Scientist: A valine on a strand of the target lies against the binder's third helix, with salt bridges nearby. The target is a DUF1488 domain-containing protein from an unclassified Glaciimonas, and its partner is an 86-residue minibinder.

Target: MQVNELNTEITFDVPFDGGKVTCTVLSDALRHLTKIQTSKLTRDQLVSAFLENKPLIRAAAIKELELGVDEVVLTASSF

Starting binder: SIFEKYEKKLEILKKIVEKEGDPELEKYFEEFSSSFRSFLDEVKDLEGEVSEEFLEREIKRRFKLLGRRFFKKYPKVKKEFEKILQ

In silico complex, binder last:
Amino acid sequence: MQVNELNTEITFDVPFDGGKVTCTVLSDALRHLTKIQTSKLTRDQLVSAFLENKPLIRAAAIKELELGVDEVVLTASSF
Amino acid sequence: SIFEKYEKKLEILKKIVEKEGDPELEKYFEEFSSSFRSFLDEVKDLEGEVSEEFLEREIKRRFKLLGRRFFKKYPKVKKEFEKILQ
């Protein structure tokens, strides 16, 4: 997984349909999952939120891929 | 400022969405707007910390990314969205 320079998104690979698909989860989704009441997560908080919720994040990404989207971008509304 | 520029772009988009009168589209716009405003709040403190060119590029990238996600099924709105980006 990779965190962008602004610490506002994480990109990660999901196994799907015999290959790997690169997906994105936005910081608003990660804040939503951790219930931290702040407008900005630190880099460490962002990574922790991702790792602690990894199964849920992967399930949401796979759900979108099953619907046939060609670009997976998860927001707070994905959860 | 760049933040005011994108608030104006949101208002233009809101009016376009309202004219369509489609409740599902209005829901997508609210989700788009919520995610994008969250991003603007998140990067607000970077004004003066990074070049204005870099910040504008990142704000534009996010606006475009969210538009692709939420307005995929609405070709008329997508056309107006692309005009707003210019």

Colleague: That valine is V73. All the structures and binding effects here come from computation, not experiment.

Scientist: The first candidate changes E to T at position 31 in helix 2 and L to V at position 65 in helix 3. The originals rest against target S77 and V73, respectively. Would it improve on our start?

Colleague: No, a large predicted setback, with no reliable bound structure. Both new residues are beta-branched and may strain their helices, but I can't separate their effects.

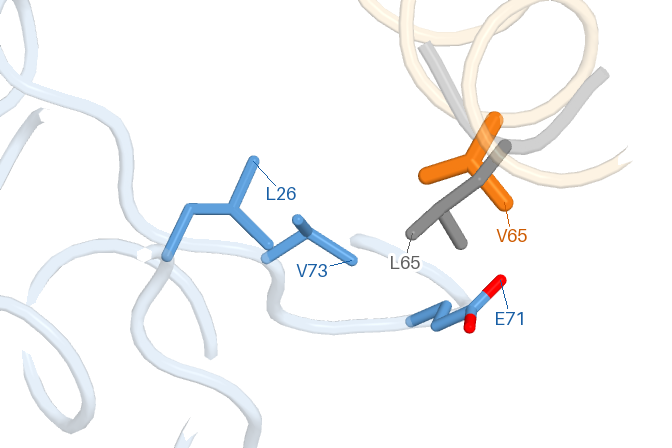
L to V at position 65, old side chain gray and new orange, with target L26, E71 and V73 in blue. The close-ups each come from a single predicted structure, whose polar contacts are dashed; the text goes by what most predictions agree on, which may be fewer bonds.

Scientist: Binder K72, in a loop, forms a salt bridge with target D70. How does K to R at position 72 alter the interaction?

Colleague: The predicted interaction is enhanced, making this the incumbent, our best so far. R72 instead pairs with target E64 and lies against V69, perhaps thanks to arginine's reach and broad, flat tip.

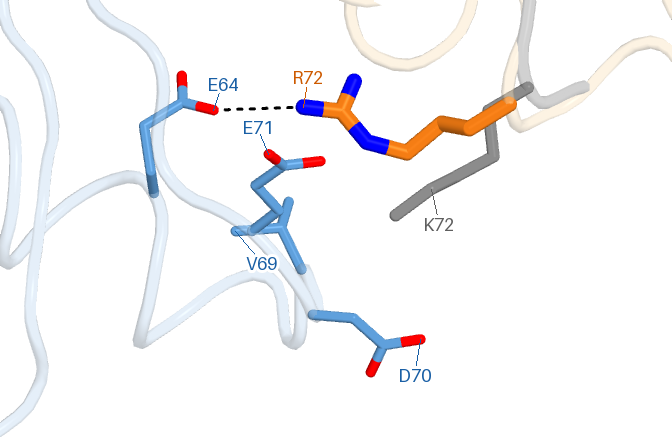
K to R at position 72, with target E64, V69, D70 and E71.

Scientist: F70 in helix 3 leans on target T75. What's F to H at position 70 likely to do to binding?

Colleague: The prediction is diminished binding. Histidine only grazes target T75 and S77, suggesting that a smaller, more polar ring covers this patch poorly.

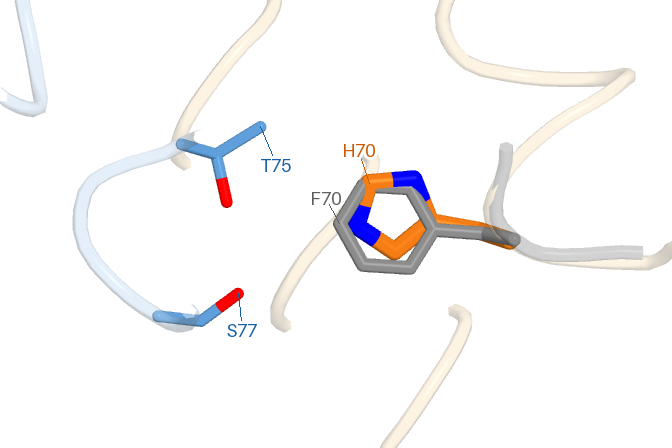
F to H at position 70, with target T75 and S77.

Scientist: R68 in helix 3 makes a salt bridge to target E71. What would you expect from R to Q at position 68?

Colleague: Expect weaker binding. Glutamine hardly reaches E71, and losing the charge pair probably explains the cost.

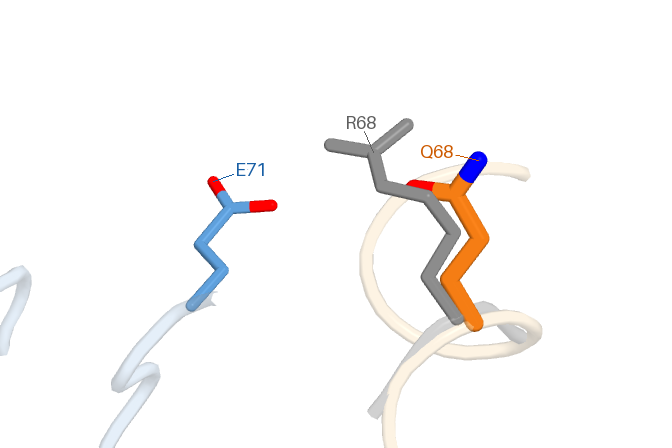
R to Q at position 68, with target E71.

Scientist: Does E to N at position 31, where the binder meets target S77, weaken or strengthen the grip?

Colleague: Neither, the modelled grip is essentially unchanged, so the incumbent stays. Asparagine still meets S77, a contact that apparently needs no charge.

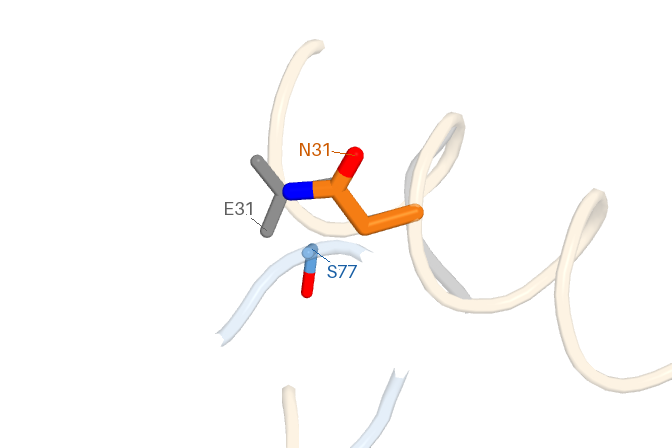
E to N at position 31, with target S77.

Scientist: Take L to M at position 65 with R to K at position 69, in helix 3. Both originals touch target V73. R69 also pairs with target E64 and hydrogen-bonds to S78 and the V73 backbone. Would this candidate beat the incumbent?

Colleague: Yes, a predicted improvement, and both mutations carry forward. M65 stays on V73, while K69 keeps the E64 and V73 contacts, loses S78 and settles against target T75. These flexible side chains may fit more snugly, though neither earns the credit alone.

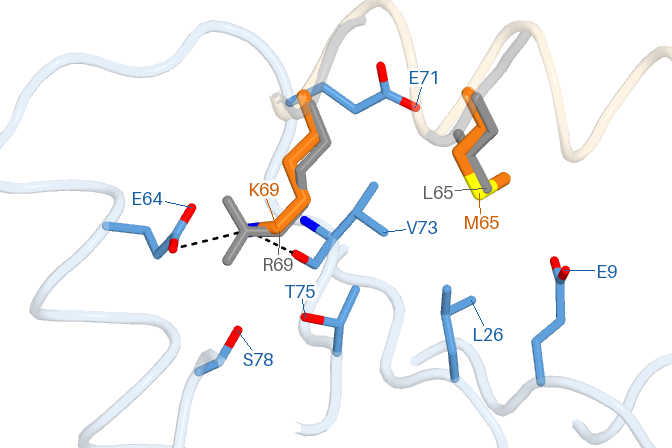
R to K at position 69 and L to M at position 65, with target residues including E64, V73, T75 and S78.

Scientist: In helix 2, V43 skims target L6 and T8, and L46 rests on L6. How do V to I at position 43 and L to M at position 46 alter the interaction?

Colleague: They leave the computed interaction about the same, and aren't kept. The contacts persist, presumably because both positions remain hydrophobic.

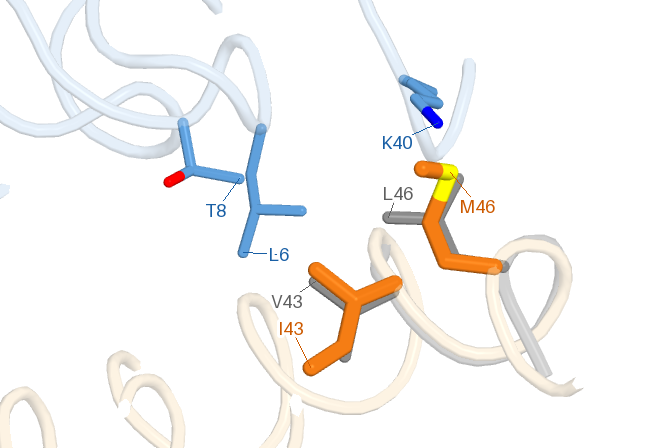
L to M at position 46 and V to I at position 43, with target L6, T8 and K40.

Scientist: What are R to F at position 68 and F to Y at position 70 likely to do? The originals engage target E71 and T75, respectively.

Colleague: Diminish binding, the prediction says. Tyrosine stays against T75 and hydrogen-bonds to it and target S77, but F68 finds no lasting partner. The lost salt bridge may outweigh the new bonds, consistent with the glutamine result.

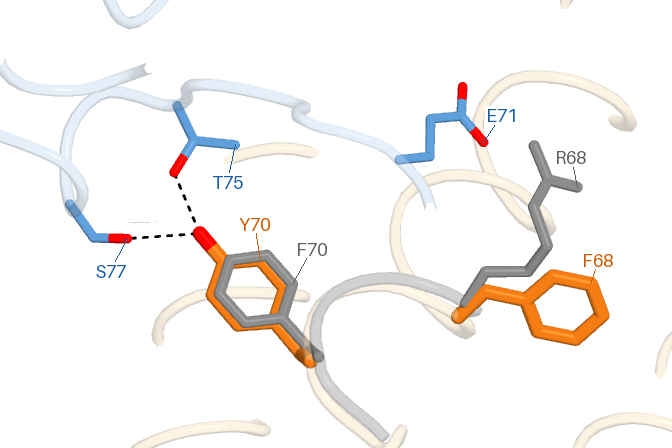
F to Y at position 70 and R to F at position 68, with target E71, T75 and S77.

Scientist: E42 in helix 2 hydrogen-bonds to target S27 and pairs with target R31. What should I expect from E to A at position 42?

Colleague: Expect roughly unchanged binding, so E42 stays. Alanine loses those contacts but makes a backbone hydrogen bond to target K40. That may compensate, or the original polar contacts may gain little over contact with water.

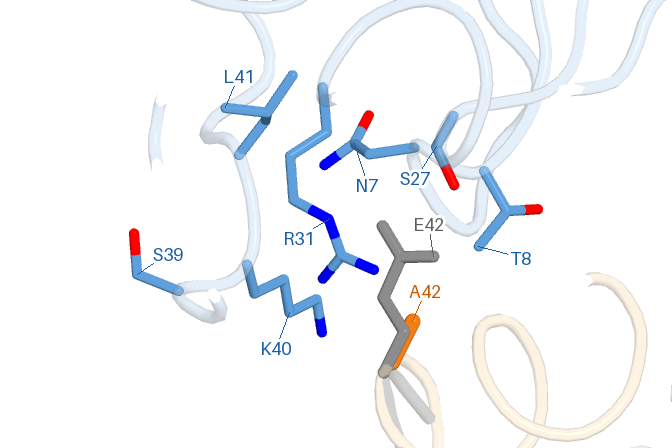
E to A at position 42, with target residues including S27, R31 and K40.

Scientist: D45 in helix 2 brushes target K40, and binder F70 covers target T75. Do D to A at position 45 and F to V at position 70 strengthen or weaken the grip?

Colleague: They greatly weaken the predicted grip. Neither new residue holds a contact, although binder E42 gains a salt bridge to K40. Given the histidine result I suspect the missing ring, but the alanine could contribute.

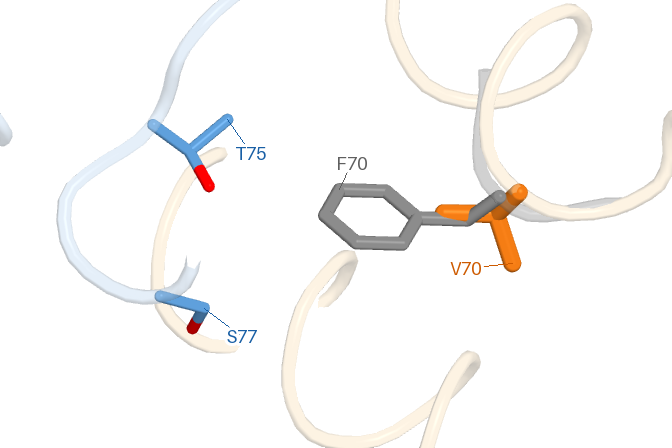
F to V at position 70, with target T75 and S77.

Scientist: Consider L to Q at position 66 with F to K at position 70. L66, in helix 3, lightly touches target L26 and T75, where binder F70 sits. Would swapping to this candidate help?

Colleague: No, a major computed setback, with no dependable placement on the target. Replacing neighbouring hydrophobic residues with polar ones may disrupt the interface or the binder's own packing.

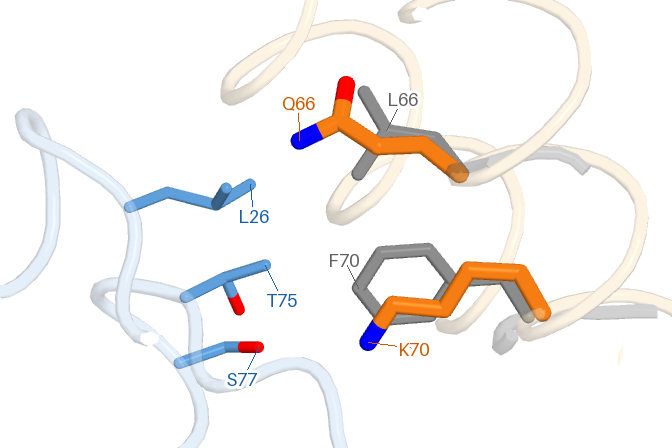
L to Q at position 66 and F to K at position 70, laid onto the earlier design's pose, with target L26, T75 and S77.

Scientist: S38 in helix 2 hydrogen-bonds to target R31. R62 in helix 3 hydrogen-bonds to target T8, pairs with E9 and touches L26. How do S to G at position 38 and R to Y at position 62 alter the interaction?

Colleague: The modelled interaction is sharply diminished. Glycine loses R31. Tyrosine keeps T8 and L26, but the E9 salt bridge becomes a hydrogen bond. Binder F39 and M65 gain contacts with target L6 and L26, respectively. The lost charge, or glycine loosening the helix, could be responsible.

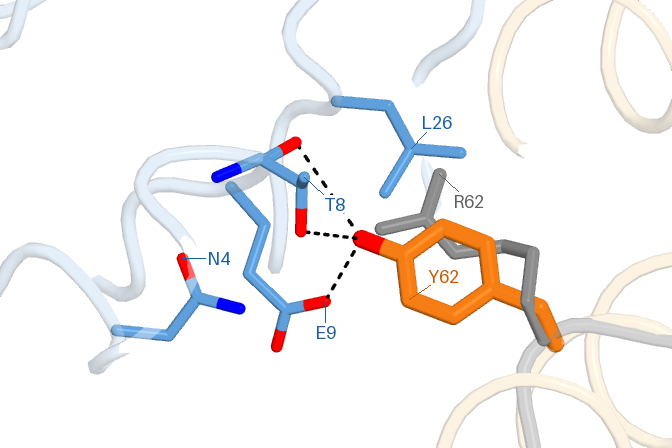
R to Y at position 62, with target N4, T8, E9 and L26.

Scientist: Binder E31 touches target S77, and F54 in helix 3 touches target L6. What are E to Q at position 31 and F to L at position 54 likely to do?

Colleague: Likely nothing to predicted binding, and the incumbent stands. Both contacts survive, and leucine also reaches target E5, so an aromatic ring seems optional here.

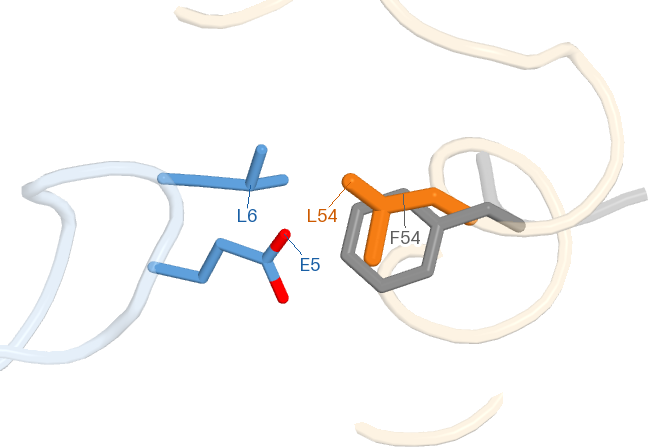
F to L at position 54, with target E5 and L6.

Scientist: S35 in helix 2 hydrogen-bonds to target D28 and sits against T75. What would you expect from S to K at position 35?

Colleague: Expect much weaker binding. No trustworthy complex emerges. Lysine might seem suited to the acidic D28, but is probably too long for the space serine occupies.

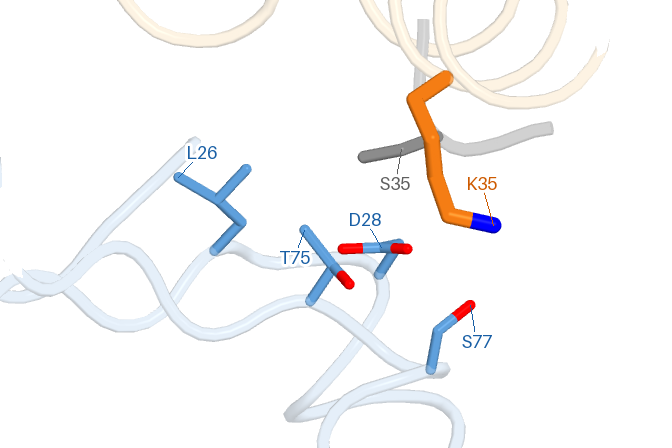
S to K at position 35, with target L26, D28, T75 and S77.

Scientist: Does F to H at position 54, against target L6, weaken or strengthen the grip?

Colleague: Neither, in the prediction, so F54 remains. Histidine only skims target E5 and L6, suggesting that close packing here contributes little.

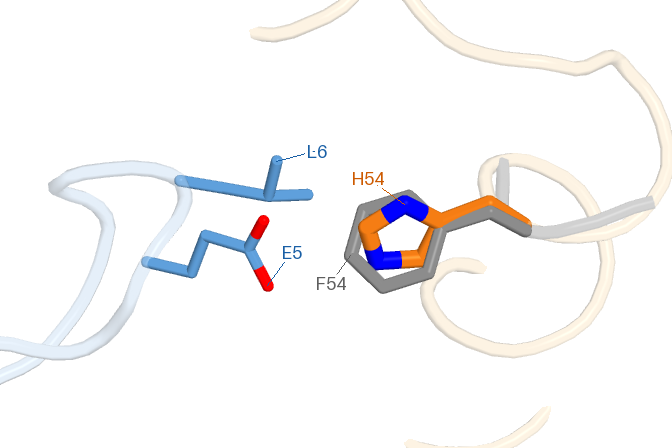
F to H at position 54, with target E5 and L6.

Scientist: Binder V43 has just glancing contact with target L6 and T8. Would V to E at position 43 improve on the incumbent?

Colleague: No, a large predicted setback. Glutamate gains a salt bridge to target K40, so the contacts don't explain it. Since isoleucine is tolerated, the cost may come from partly burying a charge.

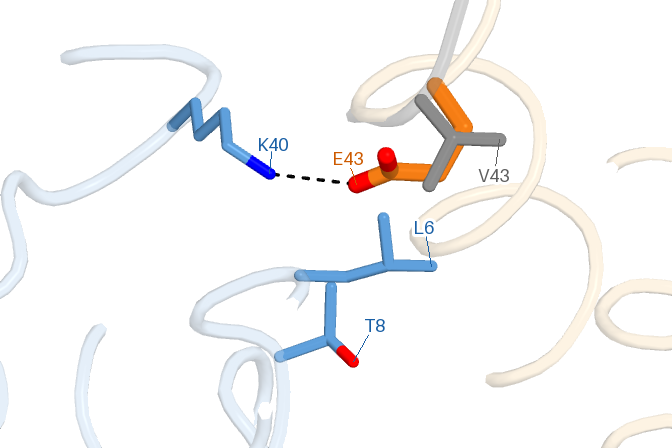
V to E at position 43, with target L6, T8 and K40.

Scientist: E58 in helix 3 lies against target L6. How does E to D at position 58 alter the interaction?

Colleague: The computed interaction is essentially unaltered, and the mutation isn't kept. Aspartate still touches L6, so the extra length appears unnecessary.

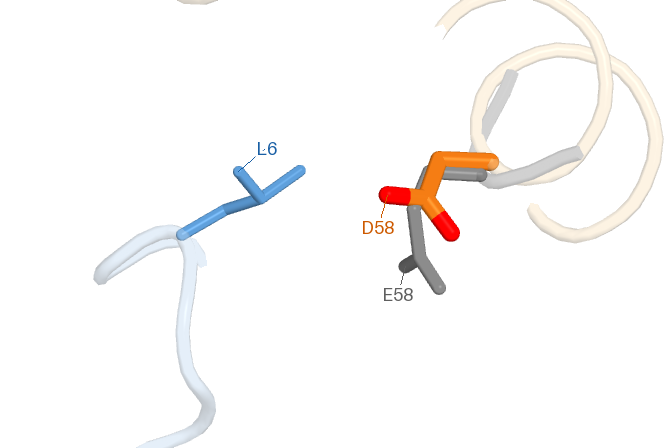
E to D at position 58, with target L6.

Scientist: Which design comes out best overall?

Colleague: The one with L to M at position 65, R to K at position 69 and K to R at position 72. It is predicted to bind far better than the start, with a confidently modelled interface. Here R72 still rests on target V69 but no longer pairs with E64, while K69 does.

Final binder: SIFEKYEKKLEILKKIVEKEGDPELEKYFEEFSSSFRSFLDEVKDLEGEVSEEFLEREIKRRFKMLGRKFFRKYPKVKKEFEKILQ

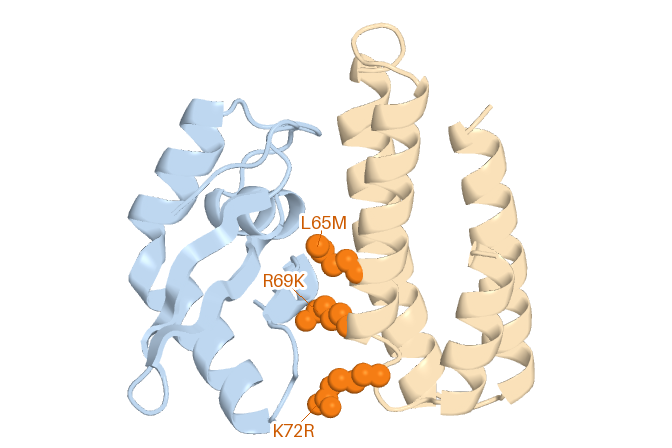
The final complex, target pale blue and binder pale orange, with side chains that differ from the start as orange spheres.

Scientist: What does this target want from a binder?

Colleague: The predictions favor a positively charged helix 3, with binder R61 and R62 facing target E9, R68 facing E71, and K69 facing E64. Of these, only position 68 has its charge removed in isolation. They also favor packing from binder M65 on target V73, F70 on T75 and R72 on V69, along with a small residue at binder position 35 and hydrophobic ones at 43 and probably 66.

Binder positions 42, 54 and 58 appear forgiving, and 31 accepts amides. The predictions argue against lysine at 35, glutamate at 43, a neutral residue at 68 and a smaller one at 70. Less certainly, because those mutations come in pairs, they discourage beta-branching at 31 or 65, glycine at 38 and tyrosine at 62.